Mutating a minibinder against a KTSC domain-containing protein

The target was a KTSC domain-containing protein from Sphingomonadales.

Target sequence: MRAAKLNSSAIARILYDDEARTLSIWFHGSGRYVYFDVPREVFDSLRDAPSAGLYFRDKVKGRYRCISDPDRKRFRPADAA

Starting binder sequence: DKLLKLIRKVFSFKGMPKSMQRRFRREVFARYALLKAAMSKSQEESEKKQEKLFKLLKFYFKAVGFSIEDAKDFFVEIVEIAEQ

In silico complex, binder last:
Amino acid sequence: MRAAKLNSSAIARILYDDEARTLSIWFHGSGRYVYFDVPREVFDSLRDAPSAGLYFRDKVKGRYRCISDPDRKRFRPADAA
Amino acid sequence: DKLLKLIRKVFSFKGMPKSMQRRFRREVFARYALLKAAMSKSQEESEKKQEKLFKLLKFYFKAVGFSIEDAKDFFVEIVEIAEQ
Repeated sequence: MRAAKLNSSAIARILYDDEARTLSIWFHGSGRYVYFDVPREVFDSLRDAPSAGLYFRDKVKGRYRCISDPDRKRFRPADAA
Repeated sequence: DKLLKLIRKVFSFKGMPKSMQRRFRREVFARYALLKAAMSKSQEESEKKQEKLFKLLKFYFKAVGFSIEDAKDFFVEIVEIAEQ
């Protein structure tokens, strides 16, 4: 697992699962989105981008299949029950 | 302390024995300290410590019946706290 907190107005934190090749993105004020079949290089570029929001819009949004996980904002396992 | 508050959520949601709670807290704080130190050194060292931290969380969360997705959520919050 690789994670980073982003200094971005749009994106709070990201997680990359190397085995699954999935990129998880937590947007400010909303839950987690999971993007499938994402190259590791996209995670690295998003983490290092001067504007993560622009990089996401230009290189990630609409390019990978994704699902939303609306109940996953923070660690809250009891809320899942 | 943000990290201590986060750890206490694990104790609140599962009936973890007191001895396991003390060990979990100690080991998480140890990994967190190593992660913070590695973050000031290099991205490679940071990623190495992140792998060790997640391995620890996966072990404890499996033992108490939390999902892998719960472990991912907890892990990301620790990394966020370490980065300020």

Nothing here rests on measured affinity; the structures and binding outcomes are all computed predictions.

The first candidate put lysine in place of Phe13 and arginine in place of Glu80 in the starting binder, which served as the parent sequence. For predicted binding, these mutations were strongly detrimental, and no reliable complex emerged. Binder Phe13 had rested on target Pro77 and Ala78, while Glu80 had formed salt bridges with target Arg13 and Arg74. An arginine there would probably be repelled by those same partners.

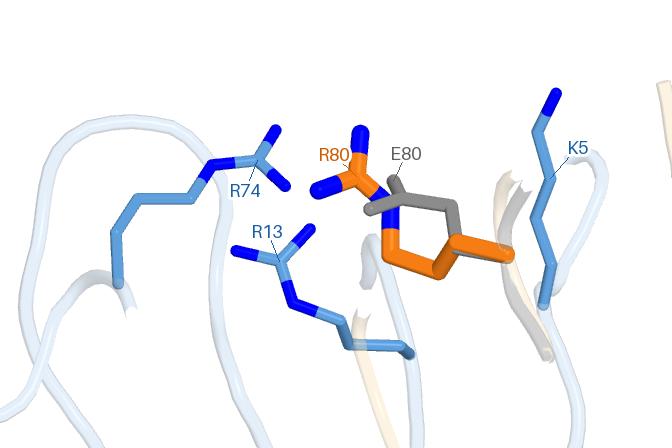
Arginine in place of binder Glu80, overlaid on the parent's pose near target Lys5, Arg13 and Arg74, with the old side chain gray, the new one orange and target residues blue. Only one of the repeated predictions is pictured each time, with dashes for its possible hydrogen bonds; the text follows the consensus of the predictions, so the two can differ.

With valine in place of Phe13 and tyrosine in place of Phe75, the modelled association deteriorated sharply, leaving the binder's position uncertain. Binder Phe75, in helix 4, had lain against target Met1, Ala3 and Leu15. A hydroxyl may be unwelcome in that greasy patch, though valine's shorter reach at position 13 could also have been responsible.

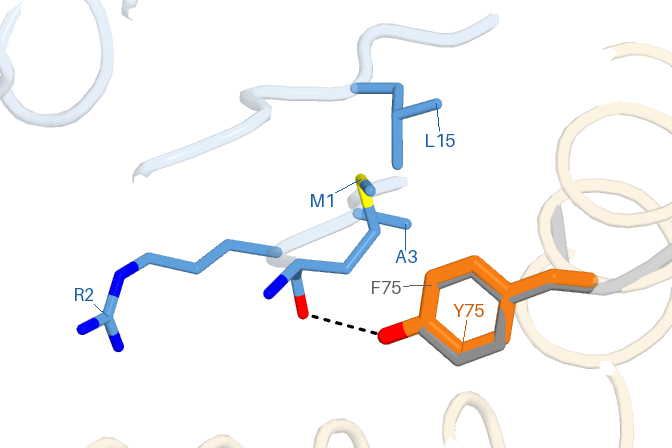
Tyrosine in place of binder Phe75, with target Met1, Arg2, Ala3 and Leu15.

The next candidate had asparagine in place of Phe13, leucine in place of Asp70 and methionine in place of Lys72. Its predicted binding trailed the parent sequence's badly, with no dependable docking. Binder Asp70 had paired with target Arg72, and binder Lys72 with target Asp17. Uncharged replacements cannot make those salt bridges, and the ring at position 13 was gone too.

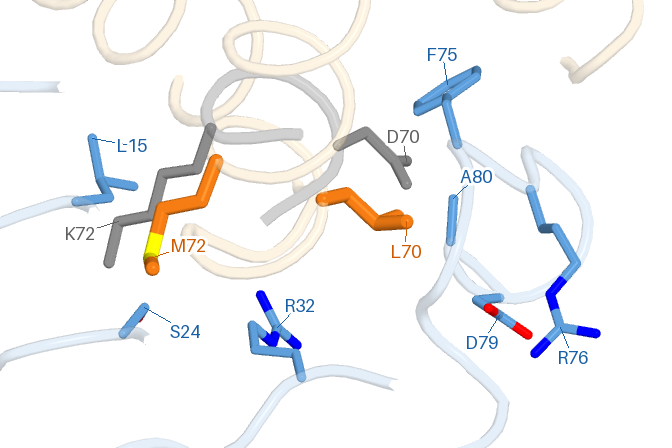
Leucine in place of binder Asp70 and methionine in place of Lys72, with target residues including Leu15, Arg32 and Phe75.

Carrying leucine in place of Val10 and methionine in place of Val79, the binder was predicted to bind worse, and its placement was doubtful. The valines had touched target Phe75 and Ala3, respectively. Both mutations kept hydrophobic character but added length, so crowding was a plausible cause.

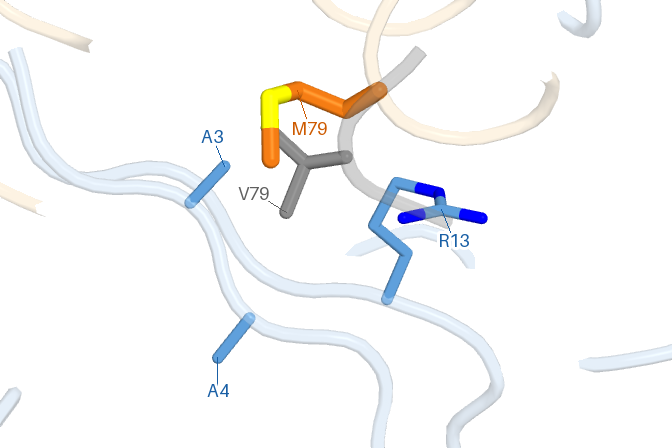
Methionine in place of binder Val79, with target Ala3, Ala4 and Arg13.

As far as computed binding went, aspartate in place of Phe13 with isoleucine in place of Phe54 was detrimental. The model offered no trustworthy arrangement. The binder lost the rings that had covered target Pro77 and Met1, and a charged aspartate seemed a poor partner for proline's nonpolar ring.

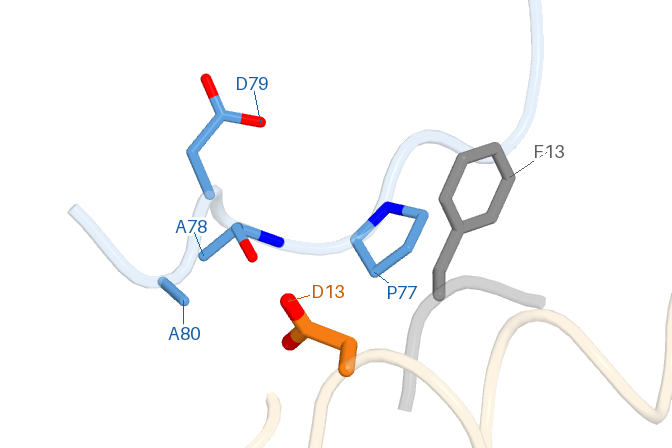
Aspartate in place of binder Phe13, with target Pro77, Ala78, Asp79 and Ala80.

With tyrosine in place of Glu69 and arginine in place of Glu83, the predicted association weakened greatly and the binding mode was unresolved. Binder Glu69 had formed a salt bridge with target Arg32, and Glu83 had hydrogen-bonded to the backbone of target Lys5. Removing two acids and adding a base probably suited this positively charged surface poorly.

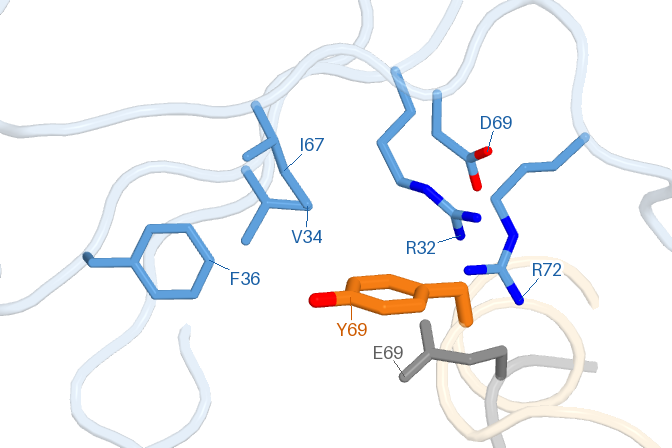
Tyrosine in place of binder Glu69, with target residues including Arg32, Val34 and Arg72.

Another candidate combined isoleucine in place of Phe66, tryptophan in place of Phe75 and tyrosine in place of Val79. Its modelled binding fell far short of the parent sequence's, without a credible complex. The binder's loop residue Phe66 had contacted target Pro77, while its Phe75 and Val79 shared target Ala3. Enlarging both neighbors on helix 4 may have overfilled that space.

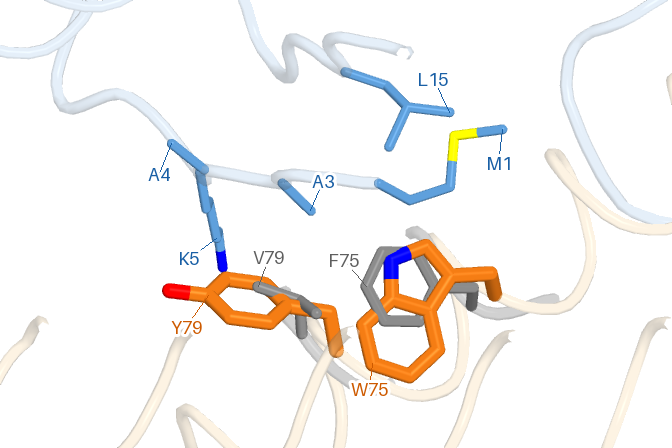
Tryptophan in place of binder Phe75 and tyrosine in place of Val79, with target residues including Met1, Ala3 and Leu15.

Carrying alanine in place of Lys72 and isoleucine in place of both Phe74 and Phe75, the binder was expected to bind much worse and could not be placed reliably. Binder Lys72 and Phe75 had both covered target Met1 and Leu15, and binder Phe74 had met target Phe75. Smaller side chains likely left these surfaces poorly covered, and the salt bridge to target Asp17 became impossible.

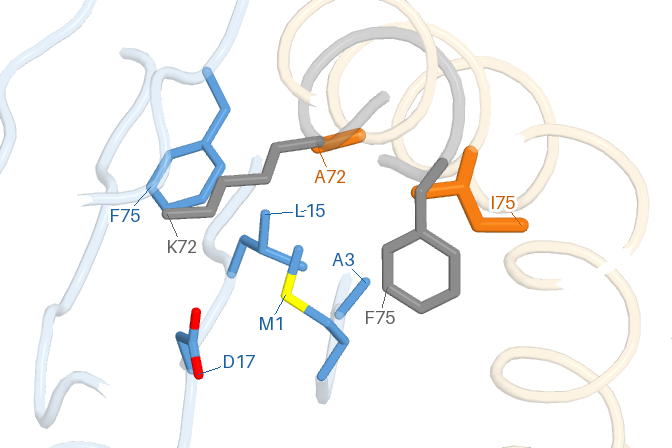
Alanine in place of binder Lys72 and isoleucine in place of binder Phe75, with target residues including Met1, Leu15 and Asp17.

In predicted binding, leucine in place of Glu77 with isoleucine in place of Val79 was detrimental, and the docking was uncertain. Binder Glu77 had made a salt bridge to target Arg74 and a hydrogen bond to the backbone of target Phe75. Leucine's side chain can do neither, although extra bulk against target Ala3 may also have mattered.

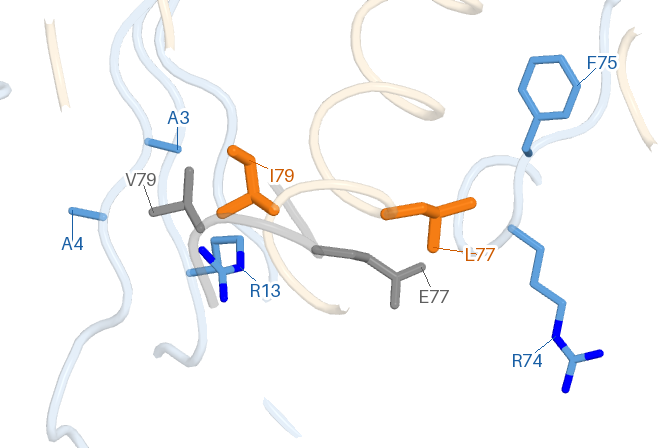
Leucine in place of binder Glu77 and isoleucine in place of Val79, with target residues including Ala3, Arg74 and Phe75.

With phenylalanine in place of Leu6 and leucine in place of Phe74, the computed association deteriorated severely and gave no convincing geometry. Both binder positions had pressed against target Phe75. The swap kept them hydrophobic, which suggested that shape mattered around that ring.

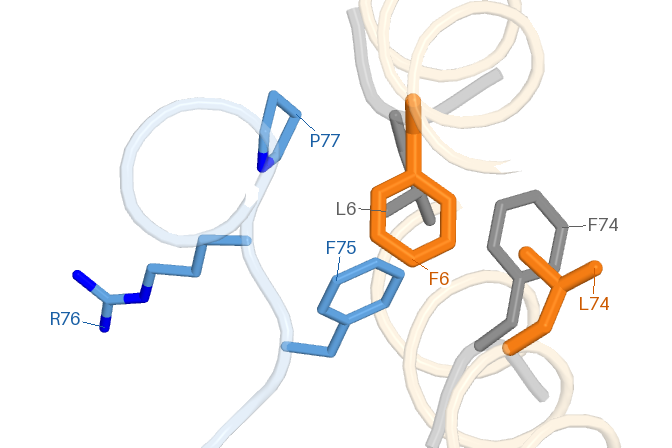
Phenylalanine in place of binder Leu6 and leucine in place of Phe74, with target Phe75, Arg76 and Pro77.

The next candidate had lysine in place of Arg25 and aspartate in place of Glu77. Its predicted binding surpassed that of the parent sequence. Binder position 25, in helix 2, made no lasting target contact before or after. Asp77 no longer packed against target Arg74, but kept that salt bridge and the backbone hydrogen bond to target Phe75, and added a salt bridge to target Arg13. The shorter acid may have sat better between the arginines, though it was not tested alone. Both mutations entered the parent sequence.

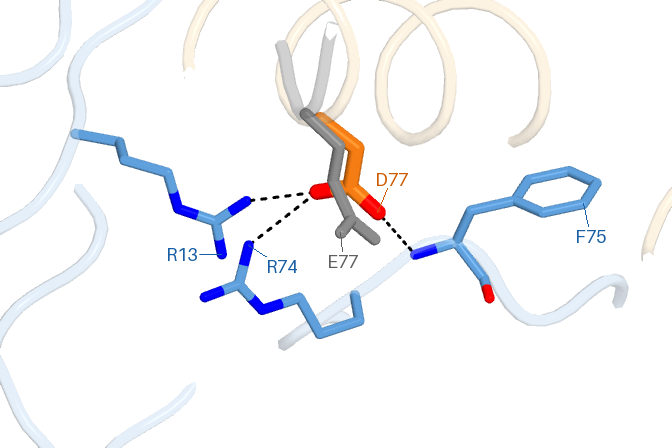
Aspartate in place of binder Glu77, with target Arg13, Arg74 and Phe75.

Carrying tyrosine in place of Lys58, glutamate in place of Asp73 and glutamine in place of Glu83, the binder was predicted to bind better than that new parent. Binder position 58 still had no stable contact with the target. Glu73 kept the salt bridge to target Arg72 and the packing on target Arg72 and Phe75. Gln83 kept the hold on target Lys5, so that contact apparently needed no charge. Binder Asp70 newly touched target Phe75, but such small differences did not clearly explain the gain. All three mutations were carried forward.

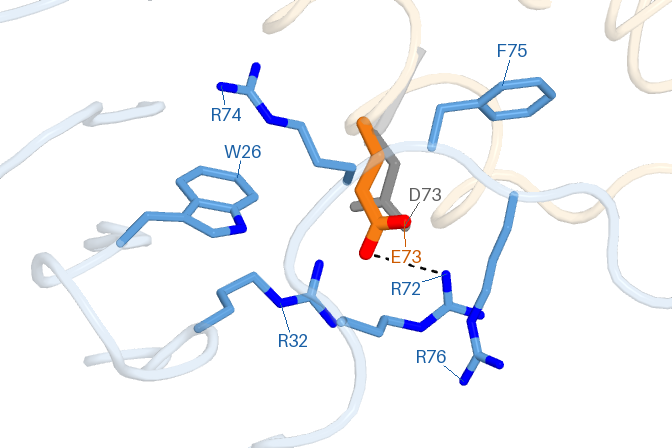
Glutamate in place of binder Asp73, with target residues including Trp26, Arg32, Arg72 and Phe75.

For modelled binding, asparagine in place of Gln50 with isoleucine in place of Phe54 was highly detrimental, and the complex was poorly defined. From binder helix 3, Gln50 had hydrogen-bonded to the backbone of target Ala3, and Phe54 had leaned on target Met1. The shorter replacements may not have spanned those gaps.

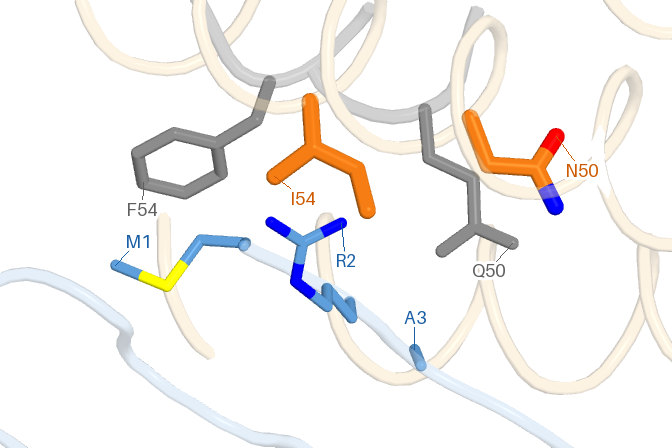
Asparagine in place of binder Gln50 and isoleucine in place of Phe54, overlaid on the parent's pose near target Met1, Arg2 and Ala3.

With tyrosine in place of Ser12 and lysine in place of Glu80, the predicted association fell away steeply, with no secure placement. Binder Ser12 had made no consistent target contact. That made the charge reversal facing target Lys5, Arg13 and Arg74 the likelier cause.

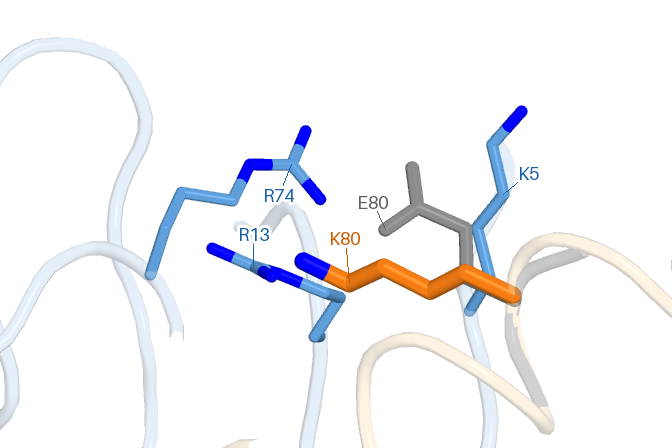
Lysine in place of binder Glu80, overlaid on the parent's pose near target Lys5, Arg13 and Arg74.

Another candidate had isoleucine in place of Gln50, valine in place of Asp70 and arginine in place of Glu80. Its computed binding lagged far behind the parent sequence's, and its orientation was unreliable. These side chains could not reproduce the hydrogen bond to target Ala3 or the salt bridges to target Arg72, Arg13 and Arg74. Every candidate with a base at binder position 80 had fared badly, though always alongside other mutations.

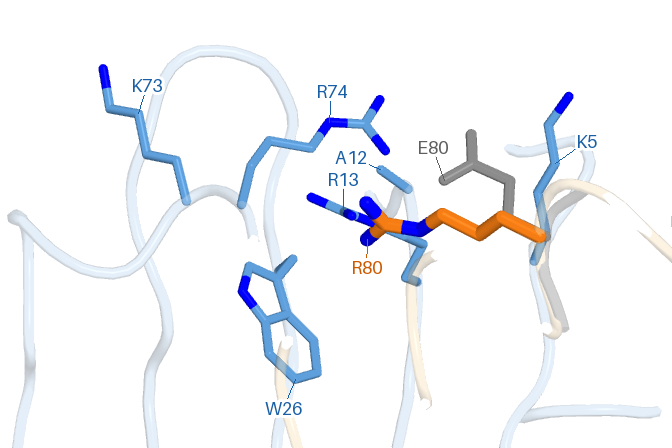
Arginine in place of binder Glu80, overlaid on the parent's pose near target residues including Lys5, Arg13 and Arg74.

Carrying leucine in place of Phe54 and tyrosine in place of Phe61, the binder was expected to bind far worse, and no firm docking resulted. The original rings had contacted target Met1 and Phe75, respectively. Leucine may have covered the methionine less well, and tyrosine would bring a polar group into a hydrophobic cluster.

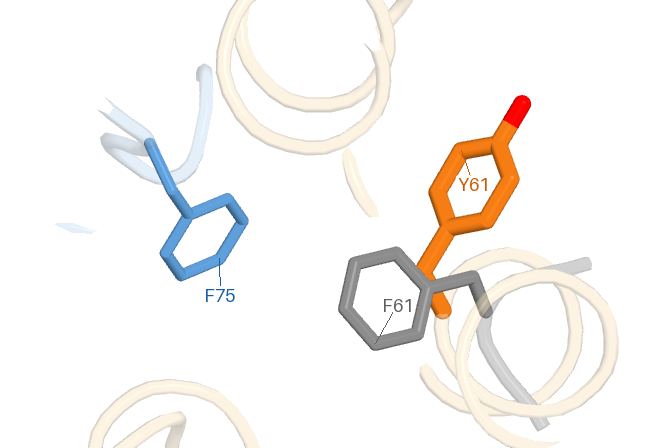
Tyrosine in place of binder Phe61, overlaid on the parent's pose beside target Phe75.

As far as predicted binding went, tryptophan in place of Glu47 with methionine in place of Phe61 was detrimental. Binder Trp47 lay against target Arg2, Phe43 and Arg47, but gave up glutamate's salt bridges to target Arg2, Arg40 and Arg47. Binder Met61 still touched target Phe75. Elsewhere, binder Asp77 lost its backbone hydrogen bond and Glu80 its salt bridge to target Arg74. The lost polar contacts seemingly outweighed the new packing, which included binder Phe13 on target Phe75 and Glu73 on target Trp26.

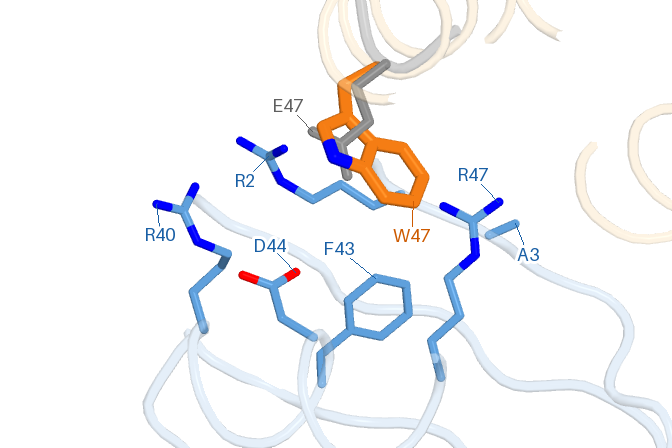
Tryptophan in place of binder Glu47, with target residues including Arg2, Arg40, Phe43 and Arg47.

With aspartate in place of Glu47 and isoleucine in place of Glu73, the modelled association improved. Binder Asp47 kept salt bridges to target Arg2 and Arg40, lost the one to target Arg47, and no longer sat close to the like-charged target Asp44. Binder Ile73 gave up the salt bridge to target Arg72 but nestled against target Trp26, Arg32, Arg72, Arg74 and Phe75, while binder Asp70 lost touch with target Phe75. Arginine side chains have nonpolar stems, so isoleucine plausibly found a greasy pocket among them and the rings. Either that packing or reduced repulsion could have helped, and both mutations were kept.

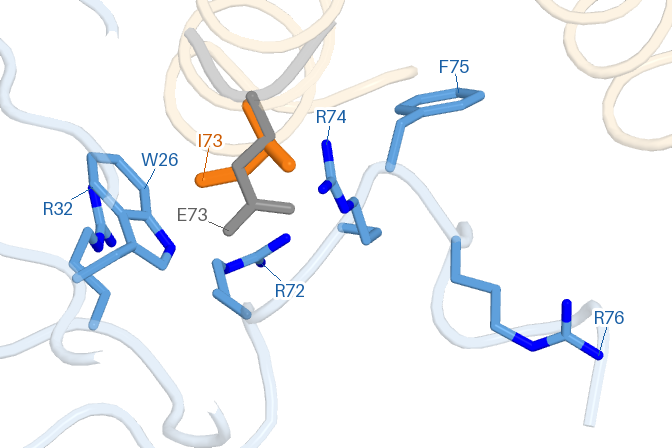
Isoleucine in place of binder Glu73, with target residues including Trp26, Arg32, Arg72, Arg74 and Phe75.

That candidate was the best overall, with a confidently modelled interface and predicted binding far better than the starting binder's. It differed from the start by Lys25, Asp47, Tyr58, Ile73, Asp77 and Gln83.

Final binder sequence: DKLLKLIRKVFSFKGMPKSMQRRFKREVFARYALLKAAMSKSQEESDKKQEKLFKLLYFYFKAVGFSIEDAKIFFVDIVEIAQQ

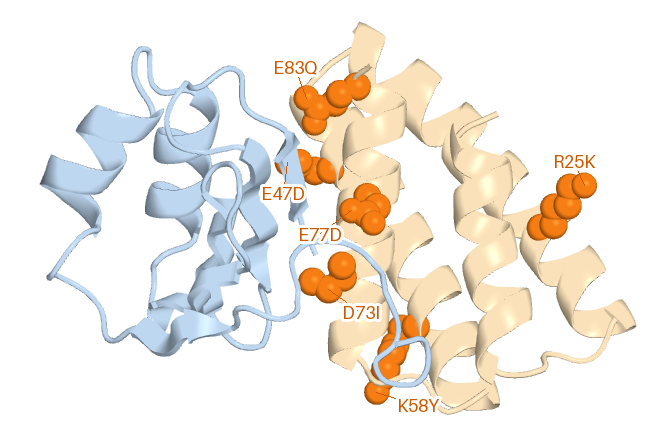
The final complex, with the target pale blue, the binder pale orange and side chains that differ from the start shown as orange spheres.

Mutations always came in groups, so the lessons for single positions are inferences. The predictions favored a close hydrophobic fit around target Phe75 and Pro77, supplied by binder Leu6, Val10, Phe13, Phe61, Phe66, Ile73 and Phe74 along with Lys9. On the target's Met1, Ala3 and Leu15 patch, they favored binder Phe54, Phe75 and a compact Val79, with Val76 reaching target Leu15 and Trp26.

Around that core, the predictions favored binder acids facing target arginines: Asp47 for Arg2 and Arg40, Glu69 for Arg32, Asp70 for Arg72, and Asp77 and Glu80 for Arg13 and Arg74. Binder Lys72 answered target Asp17, while Gln50 and Gln83 hydrogen-bonded to the target backbone. The choices to avoid, by these predictions, were positive charge at binder positions 80 and 83, replacing the interface phenylalanines, enlarging Val79, and trading those acids for hydrophobic residues. Position 73 was the exception among the starting acids, probably because a nonpolar side chain there could join the core.